Scientist: How does a minibinder grip a surface where greasy strands and helices lie among charged side chains? The target is the bacterial putative regulatory protein JCM19038_395.

Target sequence: MSEKLMNIGFGNVVPSDRIISIIQPDSAPTKRLIQQFRERKLVIDATNGRKTRSMILLDSQHIVLSAVQPETISQRLTED

Starting binder: LEIARWPLKGGQAIYVPPRAPDEPGPPIRLELLDGRLPTPSSELIDLRVVEMSRDEIALQFEFRDGDRTFVVRVIADLRRRRSQ

Backbone model:
Amino acid sequence: MSEKLMNIGFGNVVPSDRIISIIQPDSAPTKRLIQQFRERKLVIDATNGRKTRSMILLDSQHIVLSAVQPETISQRLTED
Amino acid sequence: LEIARWPLKGGQAIYVPPRAPDEPGPPIRLELLDGRLPTPSSELIDLRVVEMSRDEIALQFEFRDGDRTFVVRVIADLRRRRSQ
Repeated sequence: MSEKLMNIGFGNVVPSDRIISIIQPDSAPTKRLIQQFRERKLVIDATNGRKTRSMILLDSQHIVLSAVQPETISQRLTED
Repeated sequence: LEIARWPLKGGQAIYVPPRAPDEPGPPIRLELLDGRLPTPSSELIDLRVVEMSRDEIALQFEFRDGDRTFVVRVIADLRRRRSQ
């Protein structure tokens, strides 16, 4: 099985091999990029209304927003 | 799967999973345009997608560290996904 699904909160999953970067969205540049993607309808909001702790850029040209901390997501990527 | 962790000012970090051509998913490589990576004193001052095509996604980070700025690109090669 070469594709692994990763839990990003609230029953949402992403294929691990589609992830390009995981970034905390706490700075102006990250918020600006999210807004640009939102205007193009390329944001997938998986936070269920909670504080966004991670922005995840995918190879499908989408940004996924998650309430799971970036360190937690990165740890899940390294687990076999 | 290795994950590059770039610490930043304020306890933030950027995570990039470099992928070799023999791993699942698109290969990911780094271009250090000024030969530098961020440190815990670095601040992200710009973030943009500079290429978004069927063949490639390129994410460009610009950092400031003191009086210096520098650029890192994270490049995903999508050609192998498209060939299947």

Colleague: It has to cover nonpolar groups while giving polar ones partners. Every structure here is computed, and every verdict on binding comes from a predicted score for the interface.

Scientist: What do the binder substitutions I3N, A13N and I45W do?

Colleague: They are predicted to be harmful. Polar N3 gives up isoleucine's contact with the target's helical L77 and T78, N13 loses a backbone hydrogen bond to target Q24, and W45 stays marginal. The starting design remains the baseline.

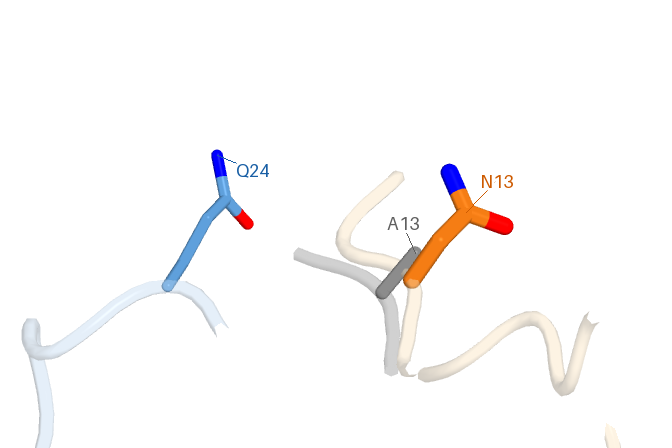
A13N near Q24, with the old side chain gray, the new one orange and target residues blue. These views use one predicted model apiece and draw its polar contacts as dashes; the text goes by what most predictions agree on, which may be fewer bonds.

Scientist: And R48Y, F61L and R81W?

Colleague: The predicted effect is negative. The smaller L61 no longer reaches target I23, and tryptophan cannot keep loop residue R81's salt bridge to target D59. Either loss could matter.

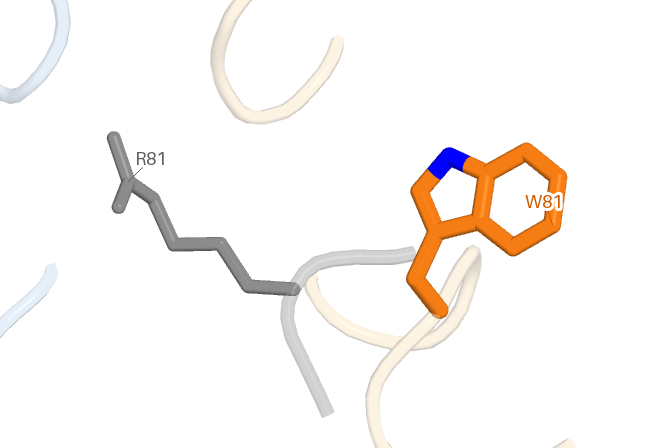
R81W, with the old binder overlaid on the new pose.

Scientist: What about R5L, V16L and F61A?

Colleague: This mutant is predicted to be damaging. L16 gains contact with target S21 and position 5 stays detached, but A61 leaves target I23. That may point to a need for the phenylalanine ring.

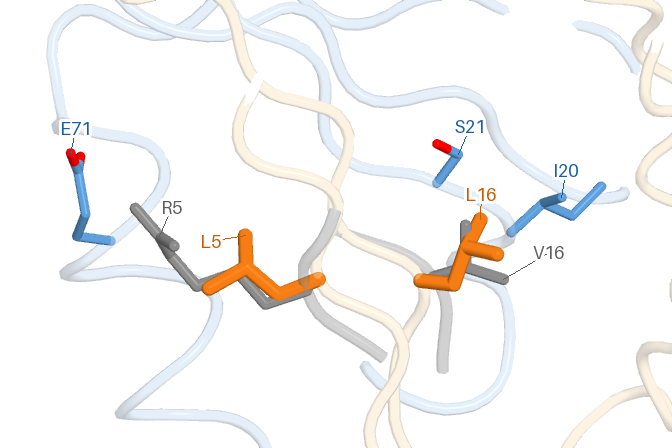
V16L and R5L with target I20, S21 and E71.

Scientist: L47I with I57L?

Colleague: The pair is predicted to be harmful. I47 still meets the target's helical P29, T30 and L33, but L57 only grazes target I20, D59 and Q61, where isoleucine sat snugly. Binder A76 also loses I20, suggesting looser packing.

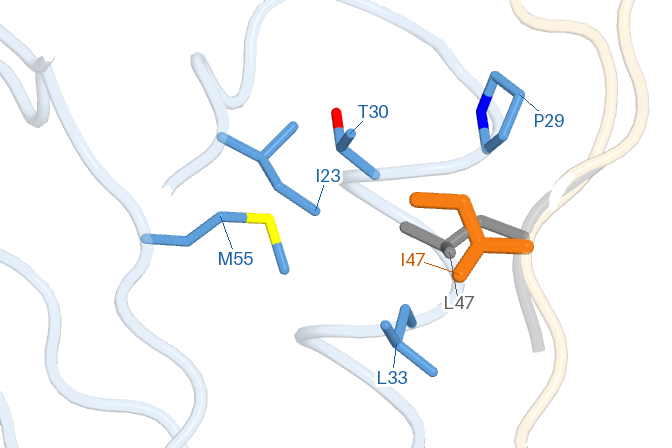
L47I among target I23, P29, T30, L33 and M55.

Scientist: L1M with V49I?

Colleague: These are predicted to be tolerated, with no gain. Both remain hydrophobic and keep their target partners, L77 and F37 respectively.

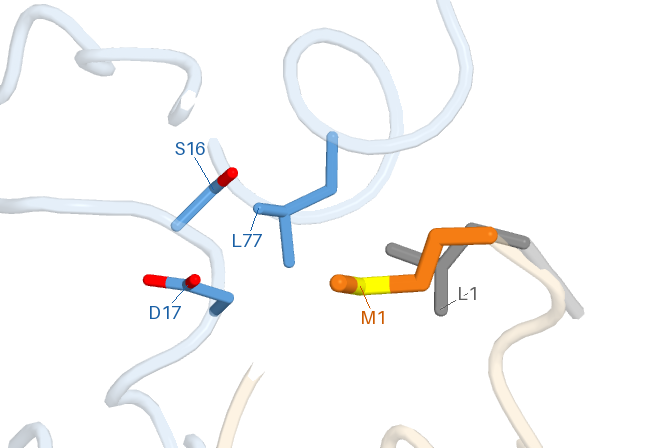
L1M near target S16, D17 and L77.

Scientist: How about R48K, S53A and A76L?

Colleague: The predicted effect is strongly negative. K48 stays peripheral, A53 keeps its backbone bond to target Q61, and L76 still touches target I20. However, binder Y15 loses its links to target S21 and S74, so the extra bulk at 76 may shift the binder.

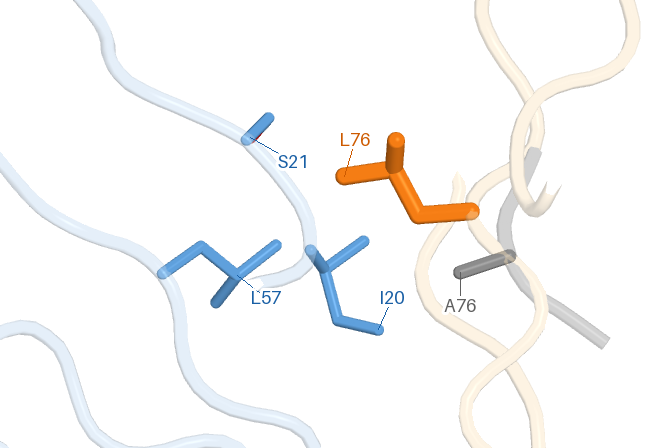
A76L with target I20, S21 and L57, the old binder overlaid on the new pose.

Scientist: A13G, Y15I and A76M?

Colleague: Together they are predicted to be very damaging. G13 bonds to the backbone of target Q24. I15 keeps tyrosine's strand pairing with target I22 but loses target E71, while M76 adds contact with target D59. Removing the ring or crowding position 76 could be responsible.

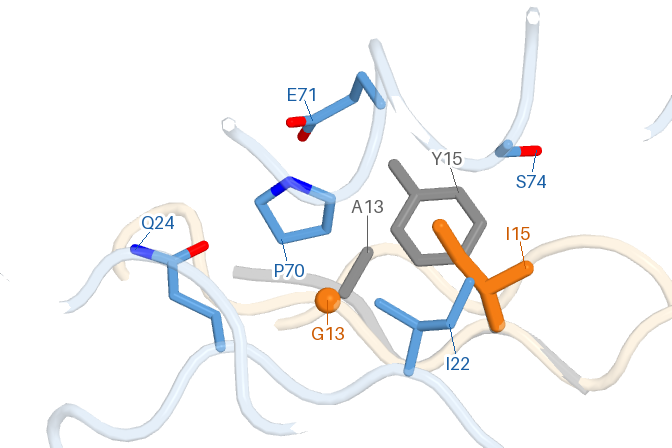
Y15I and A13G with target I22, Q24, P70, E71 and S74.

Scientist: What of P17Y, V49I and L78E?

Colleague: They are predicted to be harmful. Y17 trades target I20 for S21, I22 and L77, and E78 brings negative charge near target D59, probably causing repulsion. V49I appeared in a tolerated mutant, so suspicion falls on the other two.

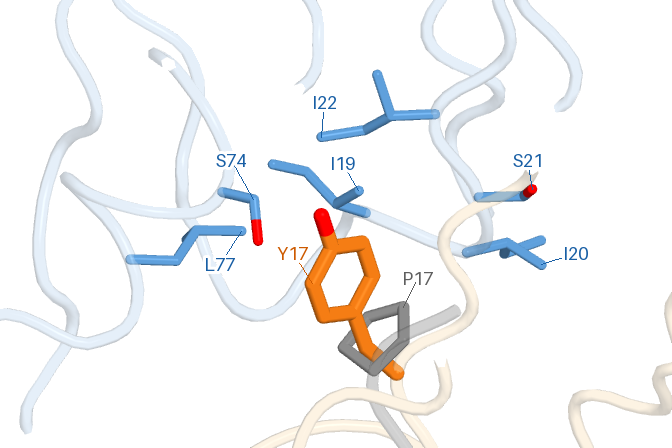
P17Y amid target I19, I20, S21, I22, S74 and L77.

Scientist: L1R, P24A and V74A?

Colleague: This set is predicted to be harmless, leaving things about level. R1 lets go of target L77, suggesting that this terminal contact is dispensable. Binder P24 and V74 had little contact to lose.

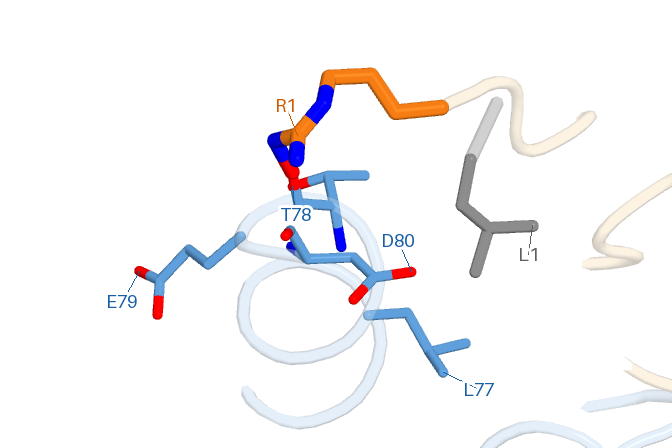
L1R near target L77, T78, E79 and D80.

Scientist: Y15L, P26N and I57H?

Colleague: The mutant is predicted to be severely damaging. L15 loses both the strand pairing with target I22 and the contacts with target P70, E71 and S74. N26 leaves target D59, and the more polar H57 merely brushes target Q61. The blame may be shared.

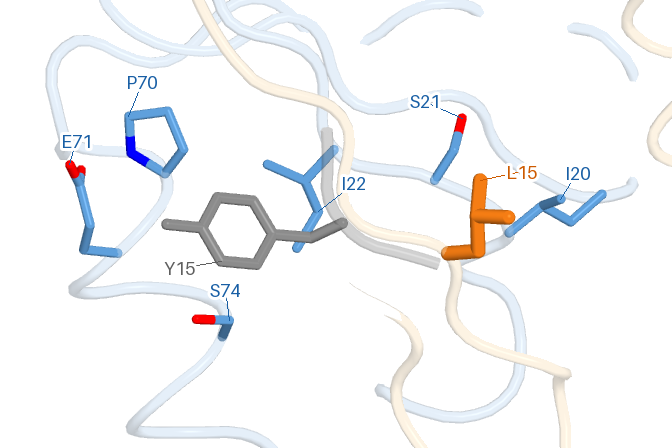
Y15L with target I20, S21, I22, P70, E71 and S74.

Scientist: What happens with I3N, M52I and L78F?

Colleague: The predicted effect is negative. N3 again abandons target L77 and T78, and the shorter, branched I52 loses methionine's reach to target F37 and Q61. F78 picks up Q61, apparently without compensating.

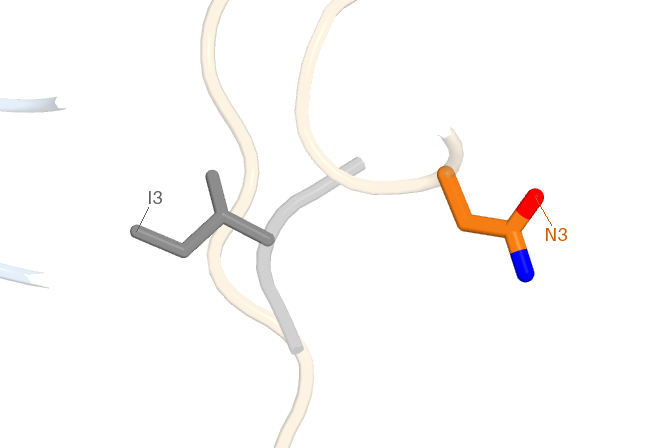
I3N, with the old binder overlaid on the new pose.

Scientist: Y15R with I28M?

Colleague: These are predicted to be very harmful. Yet R15 keeps the strand pairing and adds a salt bridge to target E71 and a hydrogen bond to target S74, while M28 retains target I20. The contacts don't explain this, though arginine may be a poor stand-in for a flat, largely nonpolar ring.

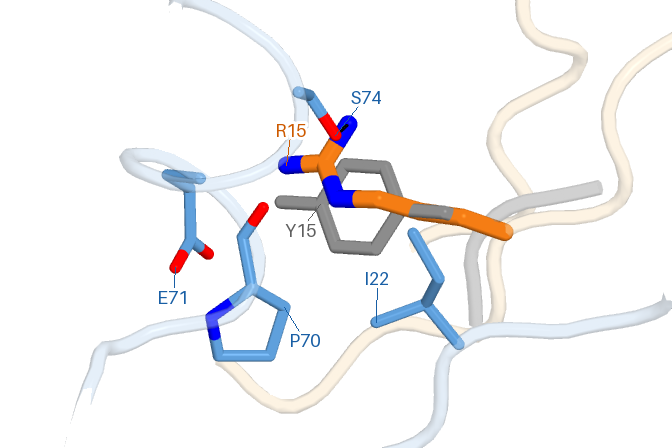
Y15R with target I22, P70, E71 and S74.

Scientist: P7R, P17A and V49T?

Colleague: They are predicted to be advantageous, and all carry into a new baseline. R7 approaches target E71, A17 relinquishes proline's close contact with target I19 and I20, and T49 keeps target F37. Binder Q12 and A13 gain hydrogen bonds to the backbone of target Q24. Removing prolines may improve strand pairing, but no substitution is isolated.

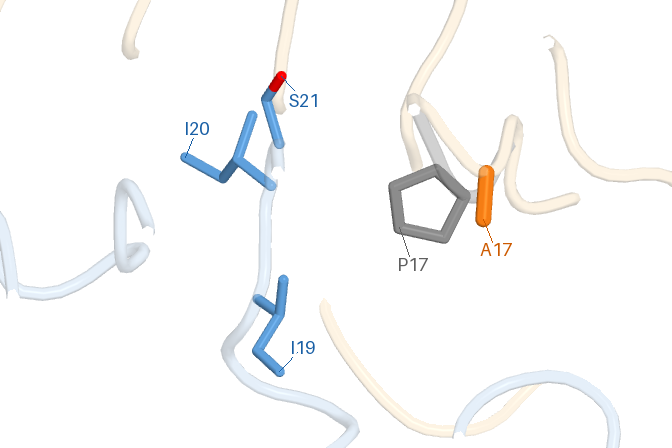
P17A beside target I19, I20 and S21.

Scientist: From there, A13L, L47F and S53E?

Colleague: This combination is predicted to be damaging. L13 keeps its bonds to target Q24 and F47 adds target I23, but E53 loses the backbone bond to target Q61. Neighboring binder M52 also leaves target F37 and Q61, suggesting that this strand lifts away.

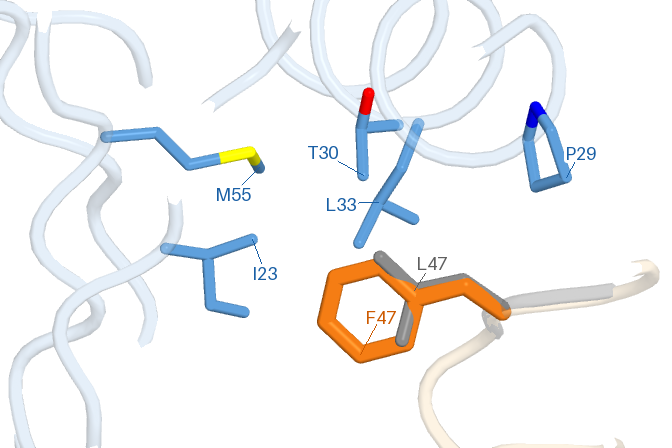
L47F among target I23, P29, T30, L33 and M55.

Scientist: I14V with L59F?

Colleague: The predicted effect is neutral, so the baseline stands. V14 retains target I23. The larger F59 reaches beyond target L57 to L33 and F37, but binder I57 loses target I20, perhaps cancelling the gain.

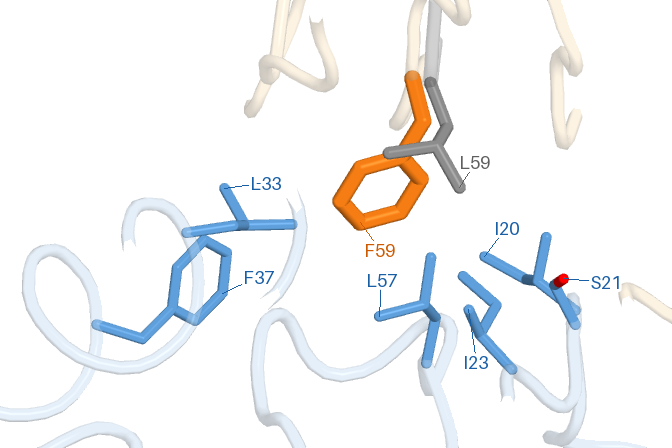
L59F with target I20, S21, I23, L33, F37 and L57.

Scientist: A13V, P18L and I57L?

Colleague: This mutant is predicted to be helpful and becomes the baseline. V13 loses its hydrogen bonds to target Q24, L18 makes no lasting contact, and binder L57 keeps target I20 and Q61 but not D59. Binder R19 and L78 settle against target D17 and D59, respectively. Valine suits strands and replacing proline may relax this one, but that is inference. I57L was also in a losing mutant, so its own effect is unclear.

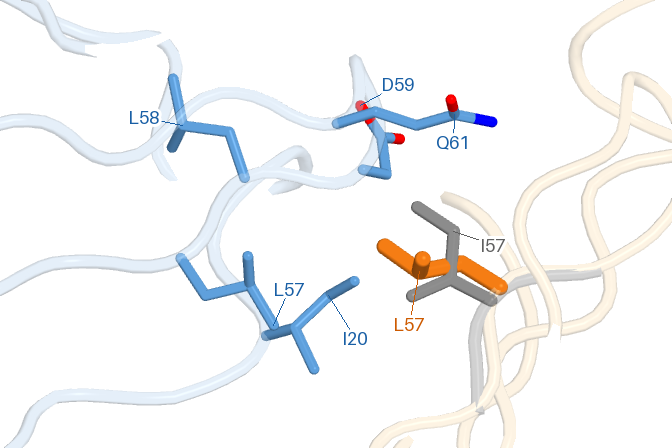
I57L near target I20, L57, L58, D59 and Q61.

Scientist: And L37E with E51R?

Colleague: The predicted effect is positive, and both join the baseline. Binder position 37, in a loop, stays off the target, while R51 just reaches target Q61. Binder V13 regains a bond to target Q24 and binder V74 meets target I20, but other contacts disappear, so the cause is uncertain.

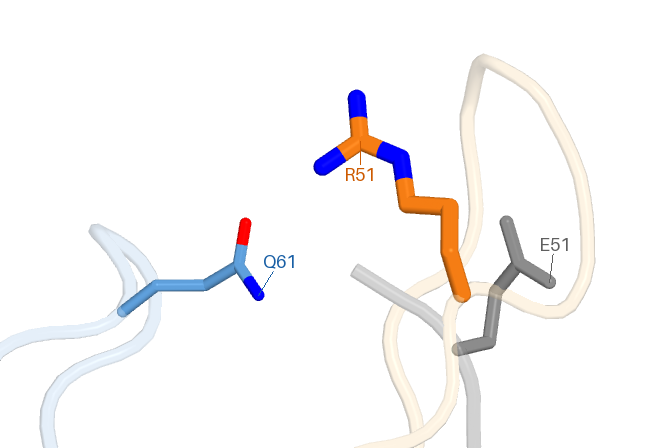
E51R near target Q61.

Scientist: Which design is best overall?

Colleague: That mutant, which is predicted to bind far better than the start and has a confidently modelled interface. It carries P7R, A13V, P17A, P18L, L37E, V49T, E51R and I57L.

Final binder: LEIARWRLKGGQVIYVALRAPDEPGPPIRLELLDGREPTPSSELIDLRTVRMSRDELALQFEFRDGDRTFVVRVIADLRRRRSQ

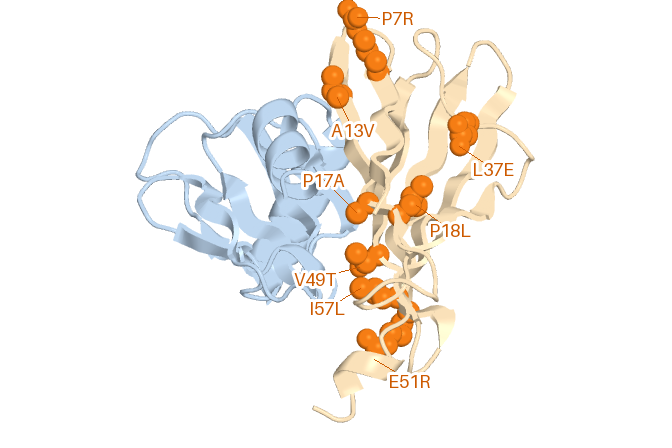
The final complex, with the target pale blue, the binder pale orange and changed side chains as orange spheres.

Scientist: So what does this target want?

Colleague: The predictions favor a binder strand running from Q12 to A17, hydrogen-bonded to the target's backbone at I20, I22 and Q24. They favor tyrosine at 15 against target I22, P70, E71 and S74, since every mutant replacing it fares far worse, though always alongside other substitutions.

Around that strand, they favor hydrophobic I3 against target L77 and T78, aromatic F61 against target I23, leucine at 47 against target L33, and a small residue at 76 over target I20. At the rim, binder D46 pairs with target R32, and binder R81 with target D17 and D59.

The predictions argue against bulk at 76, shrinking F61, asparagine at 3 and an acid at 78 beside target D59. Replacing the strand prolines at 7, 17 and 18 accompanies predicted gains, though not with tyrosine at 17, and extra contacts alone do not ensure a better prediction.